# Mutating a minibinder against a DUF2760 domain-containing protein

The target was a DUF2760 domain-containing protein, possibly just one domain of it. The site lay mostly on helices, where small nonpolar side chains sat among charged ones, with nearby loops also contributing.

Target sequence: MVRTGLCRRPGGGGPASGLAVLGALQREGRLLDFLQQDLTGHPDEDVGAAARVVHAGCRQWLRQAVELAPAVAEAEGATMPVPVGFDAQRIRLTGRVAGAPPYRGTVRHGGWVATTVRLPAVAEALDPRVLAPAEVEIE

Starting binder, 67 residues: MRILELDVTEKELKSLKKVFNKKPNDSKSQRFLRKLLRKFSPGSFFIAELKSRKKGDNYHVTIYFRD

Modelled complex:
Amino acid sequence: MVRTGLCRRPGGGGPASGLAVLGALQREGRLLDFLQQDLTGHPDEDVGAAARVVHAGCRQWLRQAVELAPAVAEAEGATMPVPVGFDAQRIRLTGRVAGAPPYRGTVRHGGWVATTVRLPAVAEALDPRVLAPAEVEIE
Amino acid sequence: MRILELDVTEKELKSLKKVFNKKPNDSKSQRFLRKLLRKFSPGSFFIAELKSRKKGDNYHVTIYFRD
């Protein structure tokens, strides 16, 4: 019997939803296979080919599962105001932050906000820790 | 049927094409690539059809996975 410290509450919340996302990325893009691979000793073109396949598969799934937007309207590299009362969840300040807002700074990363979420449902009877089945070919 | 589309370099295209050649003794890297491309029903559908067309200095590749 394997013991684990993972959550035991299947459903739409908690760790089961995250495990379902990992399972989907493995099913659609082989992400777990890629991330578990030691890349040392592989030619660059084989690593590149693998990475492009994983990227294509994961991207295809991700586009169906969520809609994403930057957290700010300004493009990366642009200057933007940071007003009194800014949303600190959406904007993380770095650099020489002194005094109090308003500030003016350069967008170094636009962030990501999920504007629509269509994540996979987790069936109550399934073990969410099984991210992908073993594939056994019978002789 | 699942379809993947991606842009690759010429060297990467050669790597992908090697996976679709039926070679009995693939390198470790080619076995890994074949595993990534495997579309699963038991015993039959590792095989994907691969089409490519030149796109500037790169190639646009379409990979078809059979049910």

The binder faced the site with its first strand and two helices. All structures and effects described here were predicted by computer rather than measured. Each round tested a mutation against the working design, meaning the best one so far, and only improvements were carried forward.

## Round 1: E12D

Binder Glu12, in helix 1, lay against target Glu45, Gly48, Ala49 and Arg52, forming a salt bridge with the arginine. Taken on its own, E12D appeared to strongly disfavor predicted binding. The variant could not be placed reliably on the target. Aspartate keeps the charge but is one methylene shorter, so reach probably mattered.

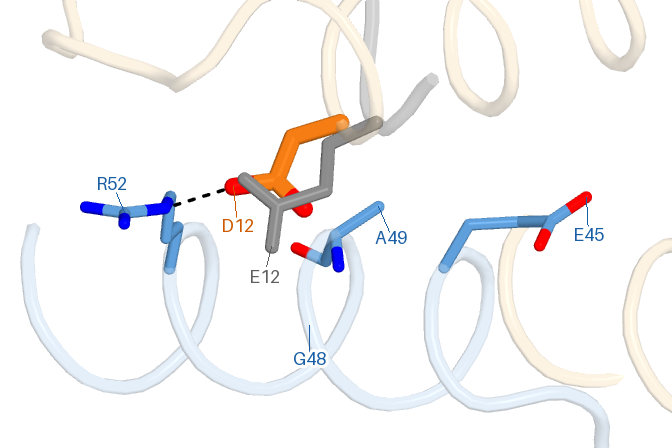
E12D, with the old side chain in gray, the new one in orange, and target Glu45, Gly48, Ala49 and Arg52 in blue. Throughout, dashed lines are the polar contacts of just the one model drawn; some don't hold up in repeat predictions, and the text doesn't count them.

## Round 2: L6R

Consider L6R, which replaced a strand 1 leucine resting on target Arg52 and Val53. Relative to the working design, predicted affinity was sharply lowered. No trustworthy bound arrangement emerged. A plausible cause was the exchange of a nonpolar contact for a positive charge beside the target's own arginine.

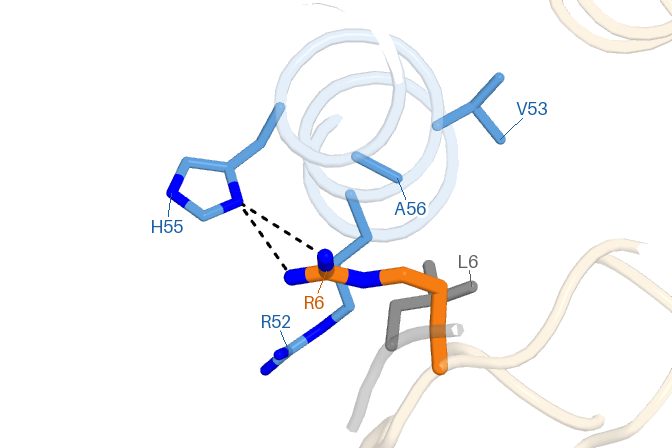
L6R near target Arg52, Val53, His55 and Ala56.

## Round 3: L36E

Binder Leu36, in helix 2, contacted target Arg30, Ala50 and Val54, and its backbone hydrogen-bonded to Arg30. Incorporating L36E was predicted to reduce affinity greatly. The resulting complex was too uncertain to interpret. Burying a carboxylate against alanine and valine likely cost more than the nearby arginine could repay.

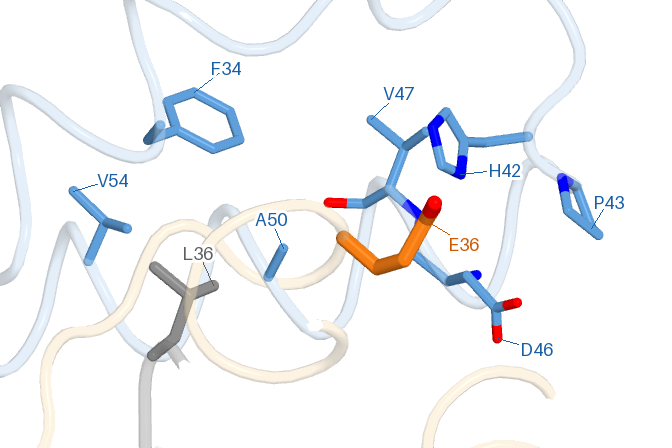
L36E laid onto the earlier design's pose, with target residues including Phe34, Asp46, Ala50 and Val54.

## Round 4: L4K

On strand 1, binder Leu4 only grazed target Val53, Ala56, Gly57 and Gln60. The prediction for L4K placed it below the working design. Lysine hydrogen-bonded to the backbone of target Glu28, while binder Arg2 lost its hydrogen bonds to Glu28 and Gln60. Lysine may have competed with Arg2, and new helix contacts with target Glu45 and Asp46 evidently did not compensate.

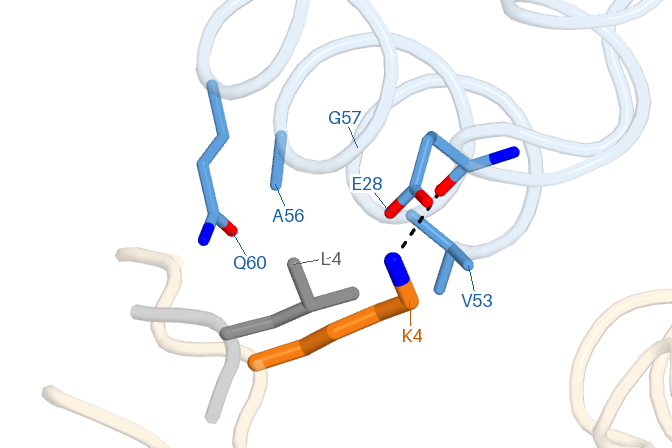
L4K with target Glu28, Val53, Ala56, Gly57 and Gln60.

## Round 5: L37M

Binder Leu37, in helix 2, leaned on target Val53. By itself, L37M appeared to disfavor modelled binding. Methionine made no consistent target contact, and some contacts with target His42, Asp46 and Gln60 also disappeared. Both side chains are hydrophobic, so leucine's branched shape probably fitted the valine better than a flexible, linear chain.

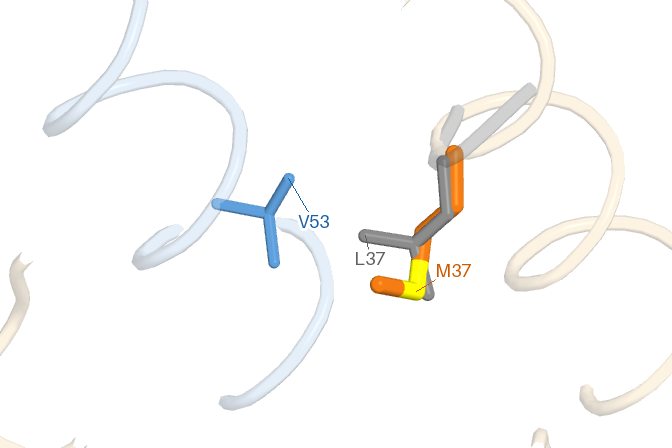
L37M beside target Val53.

## Round 6: F32Q

Next came F32Q, at a helix 2 phenylalanine that sat against target Phe34, Gln37 and Ala50. Expected affinity fell far below that of the working design. The prediction gave no dependable placement for the binder. Glutamine presumably could not supply the broad nonpolar face that the ring had offered this patch.

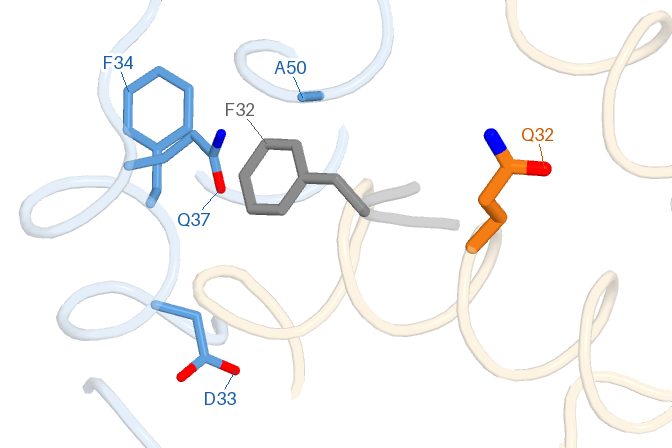
F32Q laid onto the earlier design's pose, with target Asp33, Phe34, Gln37 and Ala50.

## Round 7: L4F

Binder Leu4 was still in place, skimming target Val53, Ala56, Gly57 and Gln60. Incorporating L4F was predicted to leave affinity about unchanged, so leucine stayed. The ring settled against Val53, Ala56 and Gly57, but binder Arg2 lost its interactions with target Glu28, including a salt bridge. The gains and losses may have cancelled.

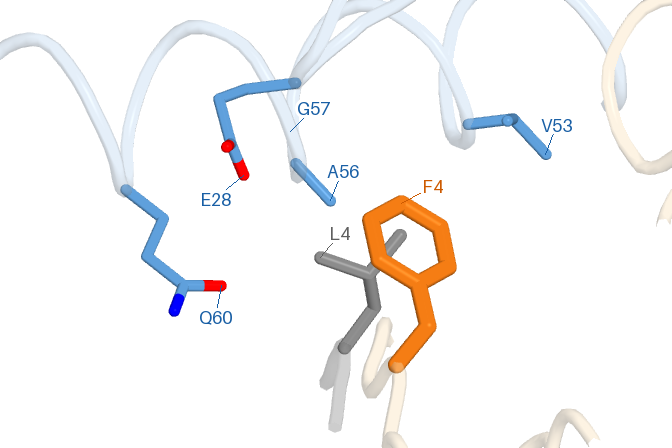
L4F with target Glu28, Val53, Ala56, Gly57 and Gln60.

## Round 8: V8L

Binder Val8, on strand 1, touched target Arg52. Modelling of V8L put it level with the working design, and it was not kept. Leucine touched the same arginine, suggesting that either aliphatic side chain sufficed. Among other shifts, target Glu28 lost contact with binder Arg2 and gained contact with binder Lys39.

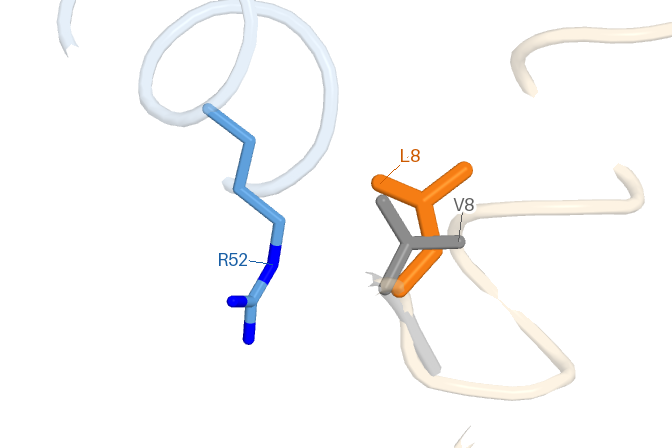
V8L beside target Arg52.

## Round 9: E12H

This mutation replaced binder Glu12, which was salt-bridged to target Arg52 and lay along Glu45, Gly48 and Ala49. Taken alone, E12H appeared to weigh heavily against predicted binding. Histidine kept those neighbors but made a hydrogen bond to Arg52 in place of the salt bridge, and strand 1 lost its hydrogen bonds to target Gln60. Together with E12D, this suggested a need for both negative charge and length.

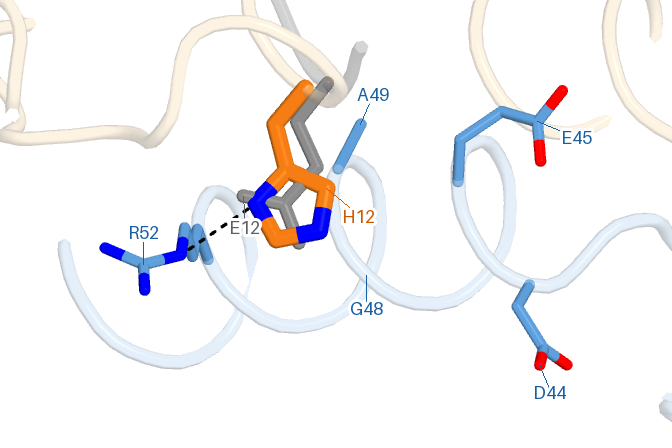
E12H with target Asp44, Glu45, Gly48, Ala49 and Arg52.

## Round 10: Q30I

Consider Q30I, at a helix 2 glutamine with no consistent target contact. Relative to the working design, predicted affinity was raised, and the mutation was carried forward.

Isoleucine only brushed target Asp46. Elsewhere, binder Lys28 gained a hydrogen bond to the backbone of target Thr40 and binder Lys39 met target Arg30, while binder Arg2 lost contacts. The direct contact hardly explained the gain, though isoleucine may have helped seat helix 2.

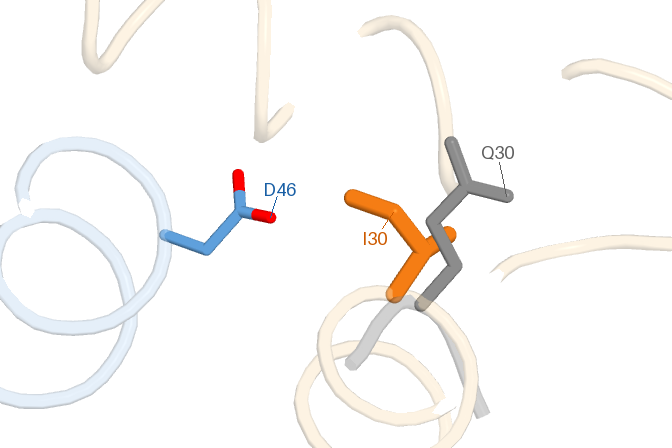
Q30I beside target Asp46.

## Round 11: R38Q

In the Q30I design, binder Arg38 of helix 2 made only glancing contact with target Arg30. Incorporating R38Q was not predicted to alter affinity appreciably, so arginine remained. Glutamine grazed the same residue, consistent with a peripheral position where charge mattered little.

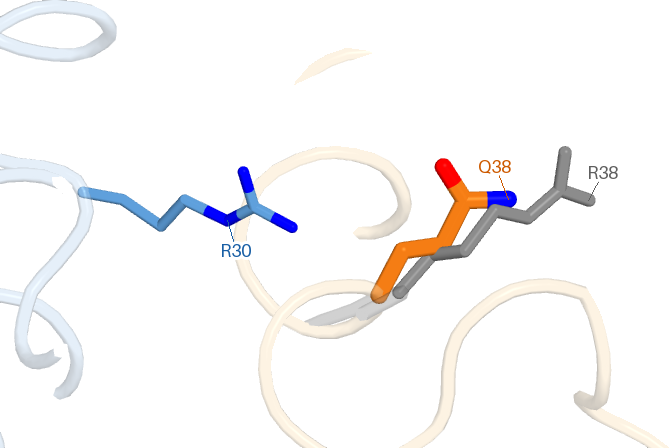
R38Q beside target Arg30.

## Round 12: F32Y

Binder Phe32 now lay against target Asp33, Phe34, Gln37 and His42. The computed result for F32Y placed it far below the working design. Of those partners, tyrosine kept only Gln37, and binder Lys28 lost its contacts with target Thr40 and His42. The hydroxyl may have been too bulky or polar here, and a dislike of polarity would also fit F32Q.

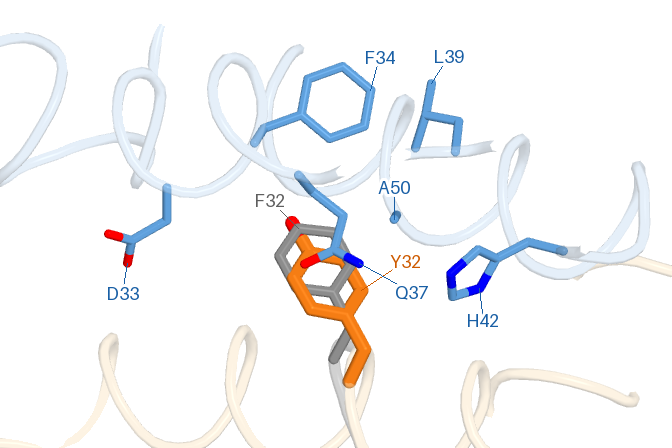
F32Y with target Asp33, Phe34, Gln37, Leu39, His42 and Ala50.

## Round 13: L16F

Binder Leu16, in helix 1, rested on target Ala49. As a single change, L16F appeared to favor predicted binding, and it joined Q30I in the working design.

Phenylalanine kept Ala49 and also reached target Val53, probably covering this nonpolar stretch more fully. New hydrogen bonds linked binder Ser15 to the backbone of target Glu45, and the backbone of binder Ser44 to target Glu137. Meanwhile, binder Leu6 gave up Val53, and binder Phe32 gave up target His42.

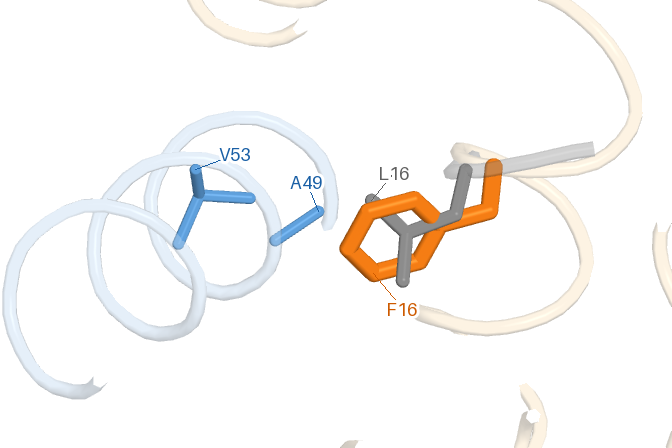
L16F with target Ala49 and Val53.

## Round 14: F40Q

Take F40Q, at a helix 2 phenylalanine that by now scarcely reached target Val53. Compared with the Q30I/L16F working design, modelled affinity was greatly lowered. Glutamine contacted target Glu135, but binder Lys39 lost interactions with target Glu28 and Arg30, and binder Ser44 lost its backbone hydrogen bond to target Glu137. The ring's own contact was too slight to explain the drop, so it may have been holding its neighbors in position.

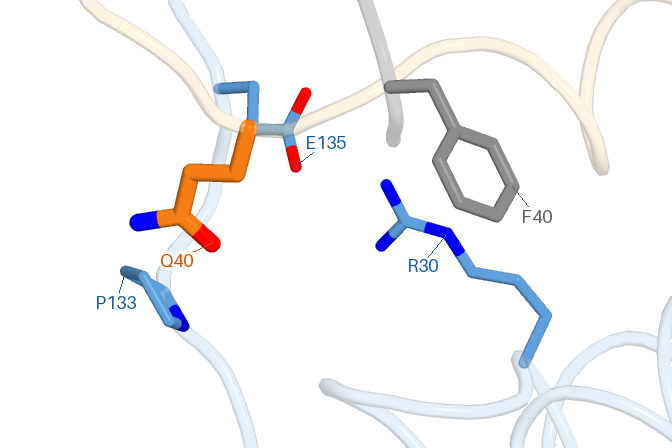
F40Q with the old binder laid onto the new pose, near target Arg30, Pro133 and Glu135.

## Round 15: S44E

Binder Ser44, in a loop, hydrogen-bonded to target Glu137 through both backbone and side chain. Incorporating S44E left expected affinity about the same, and serine was retained. Glutamate made only faint contact with Glu137. Those hydrogen bonds probably contributed little, as is common where water can substitute.

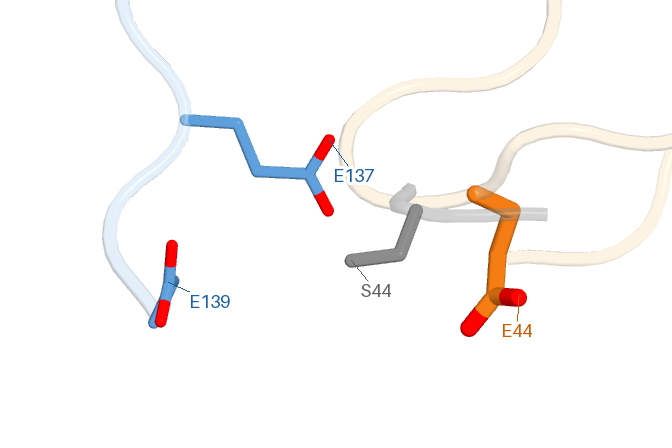
S44E near target Glu137 and Glu139.

## Round 16: K39N

Binder Lys39, in helix 2, lay against target Glu28 and Arg30 and hydrogen-bonded to the Glu28 backbone. The prediction placed K39N level with the working design, so it was not adopted. Asparagine hydrogen-bonded to target Arg30 and the backbone of Arg27, apparently an even trade of polar contacts.

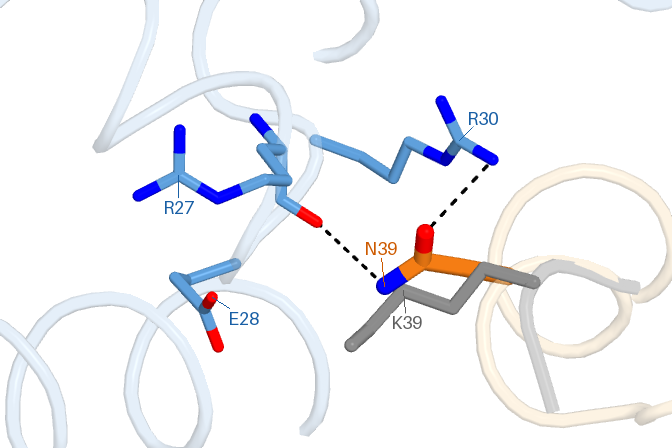
K39N with target Arg27, Glu28 and Arg30.

## Round 17: L6V

Binder Leu6 now rested only on target Arg52. Taken on its own, L6V appeared neutral for predicted binding, and leucine stayed. Valine preserved the contact. Alongside L6R, this suggested that nonpolar character mattered more than exact size, at least with binder Phe16 covering target Val53.

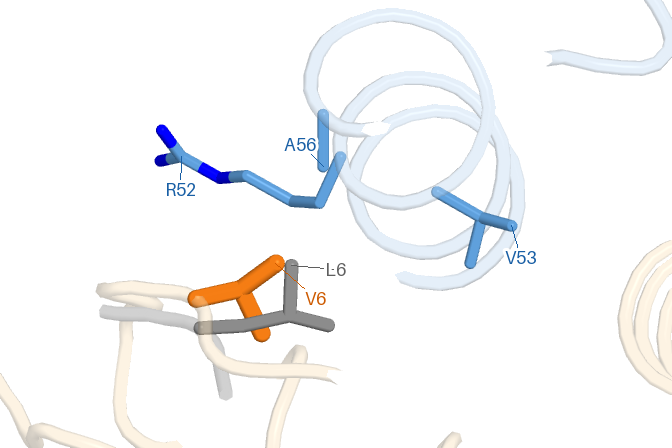
L6V with target Arg52, Val53 and Ala56.

## The final design: Q30I/L16F

The best design carried Q30I/L16F. It was predicted to bind far better than the starting binder, and its interface was modelled with confidence.

Final sequence: MRILELDVTEKELKSFKKVFNKKPNDSKSIRFLRKLLRKFSPGSFFIAELKSRKKGDNYHVTIYFRD

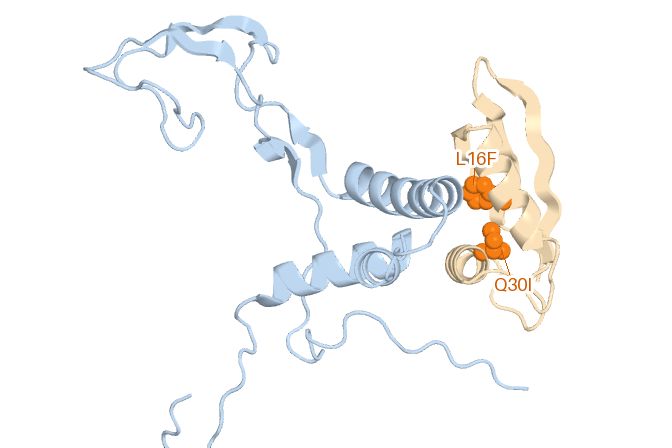
The whole final complex, with the target in pale blue, the binder in pale orange and the Q30I/L16F side chains as orange spheres.

## What this target wants from a binder

The predictions favored well-fitted nonpolar side chains over target Phe34, Ala49, Ala50, Val53 and Val54. Binder Phe16, Phe32, Leu36 and Leu37 supplied them, along with the untested Leu33. Phenylalanine was preferred to leucine at 16, and leucine to methionine at 37. Glutamine or tyrosine at 32 and glutamate at 36 were strongly disfavored.

Around target Arg52, the favored arrangement was a glutamate salt bridge from binder position 12, with aliphatic residues at 6 and 8. The changes to avoid were aspartate or histidine at 12 and arginine at 6.

The predictions also preferred isoleucine at binder position 30 and phenylalanine at 40 over glutamine, despite their modest direct contacts, so a lightly touching residue was not necessarily free to change. Binder positions 38, 39 and 44 tolerated the polar replacements tried, while position 4 accepted phenylalanine but fared worse with lysine.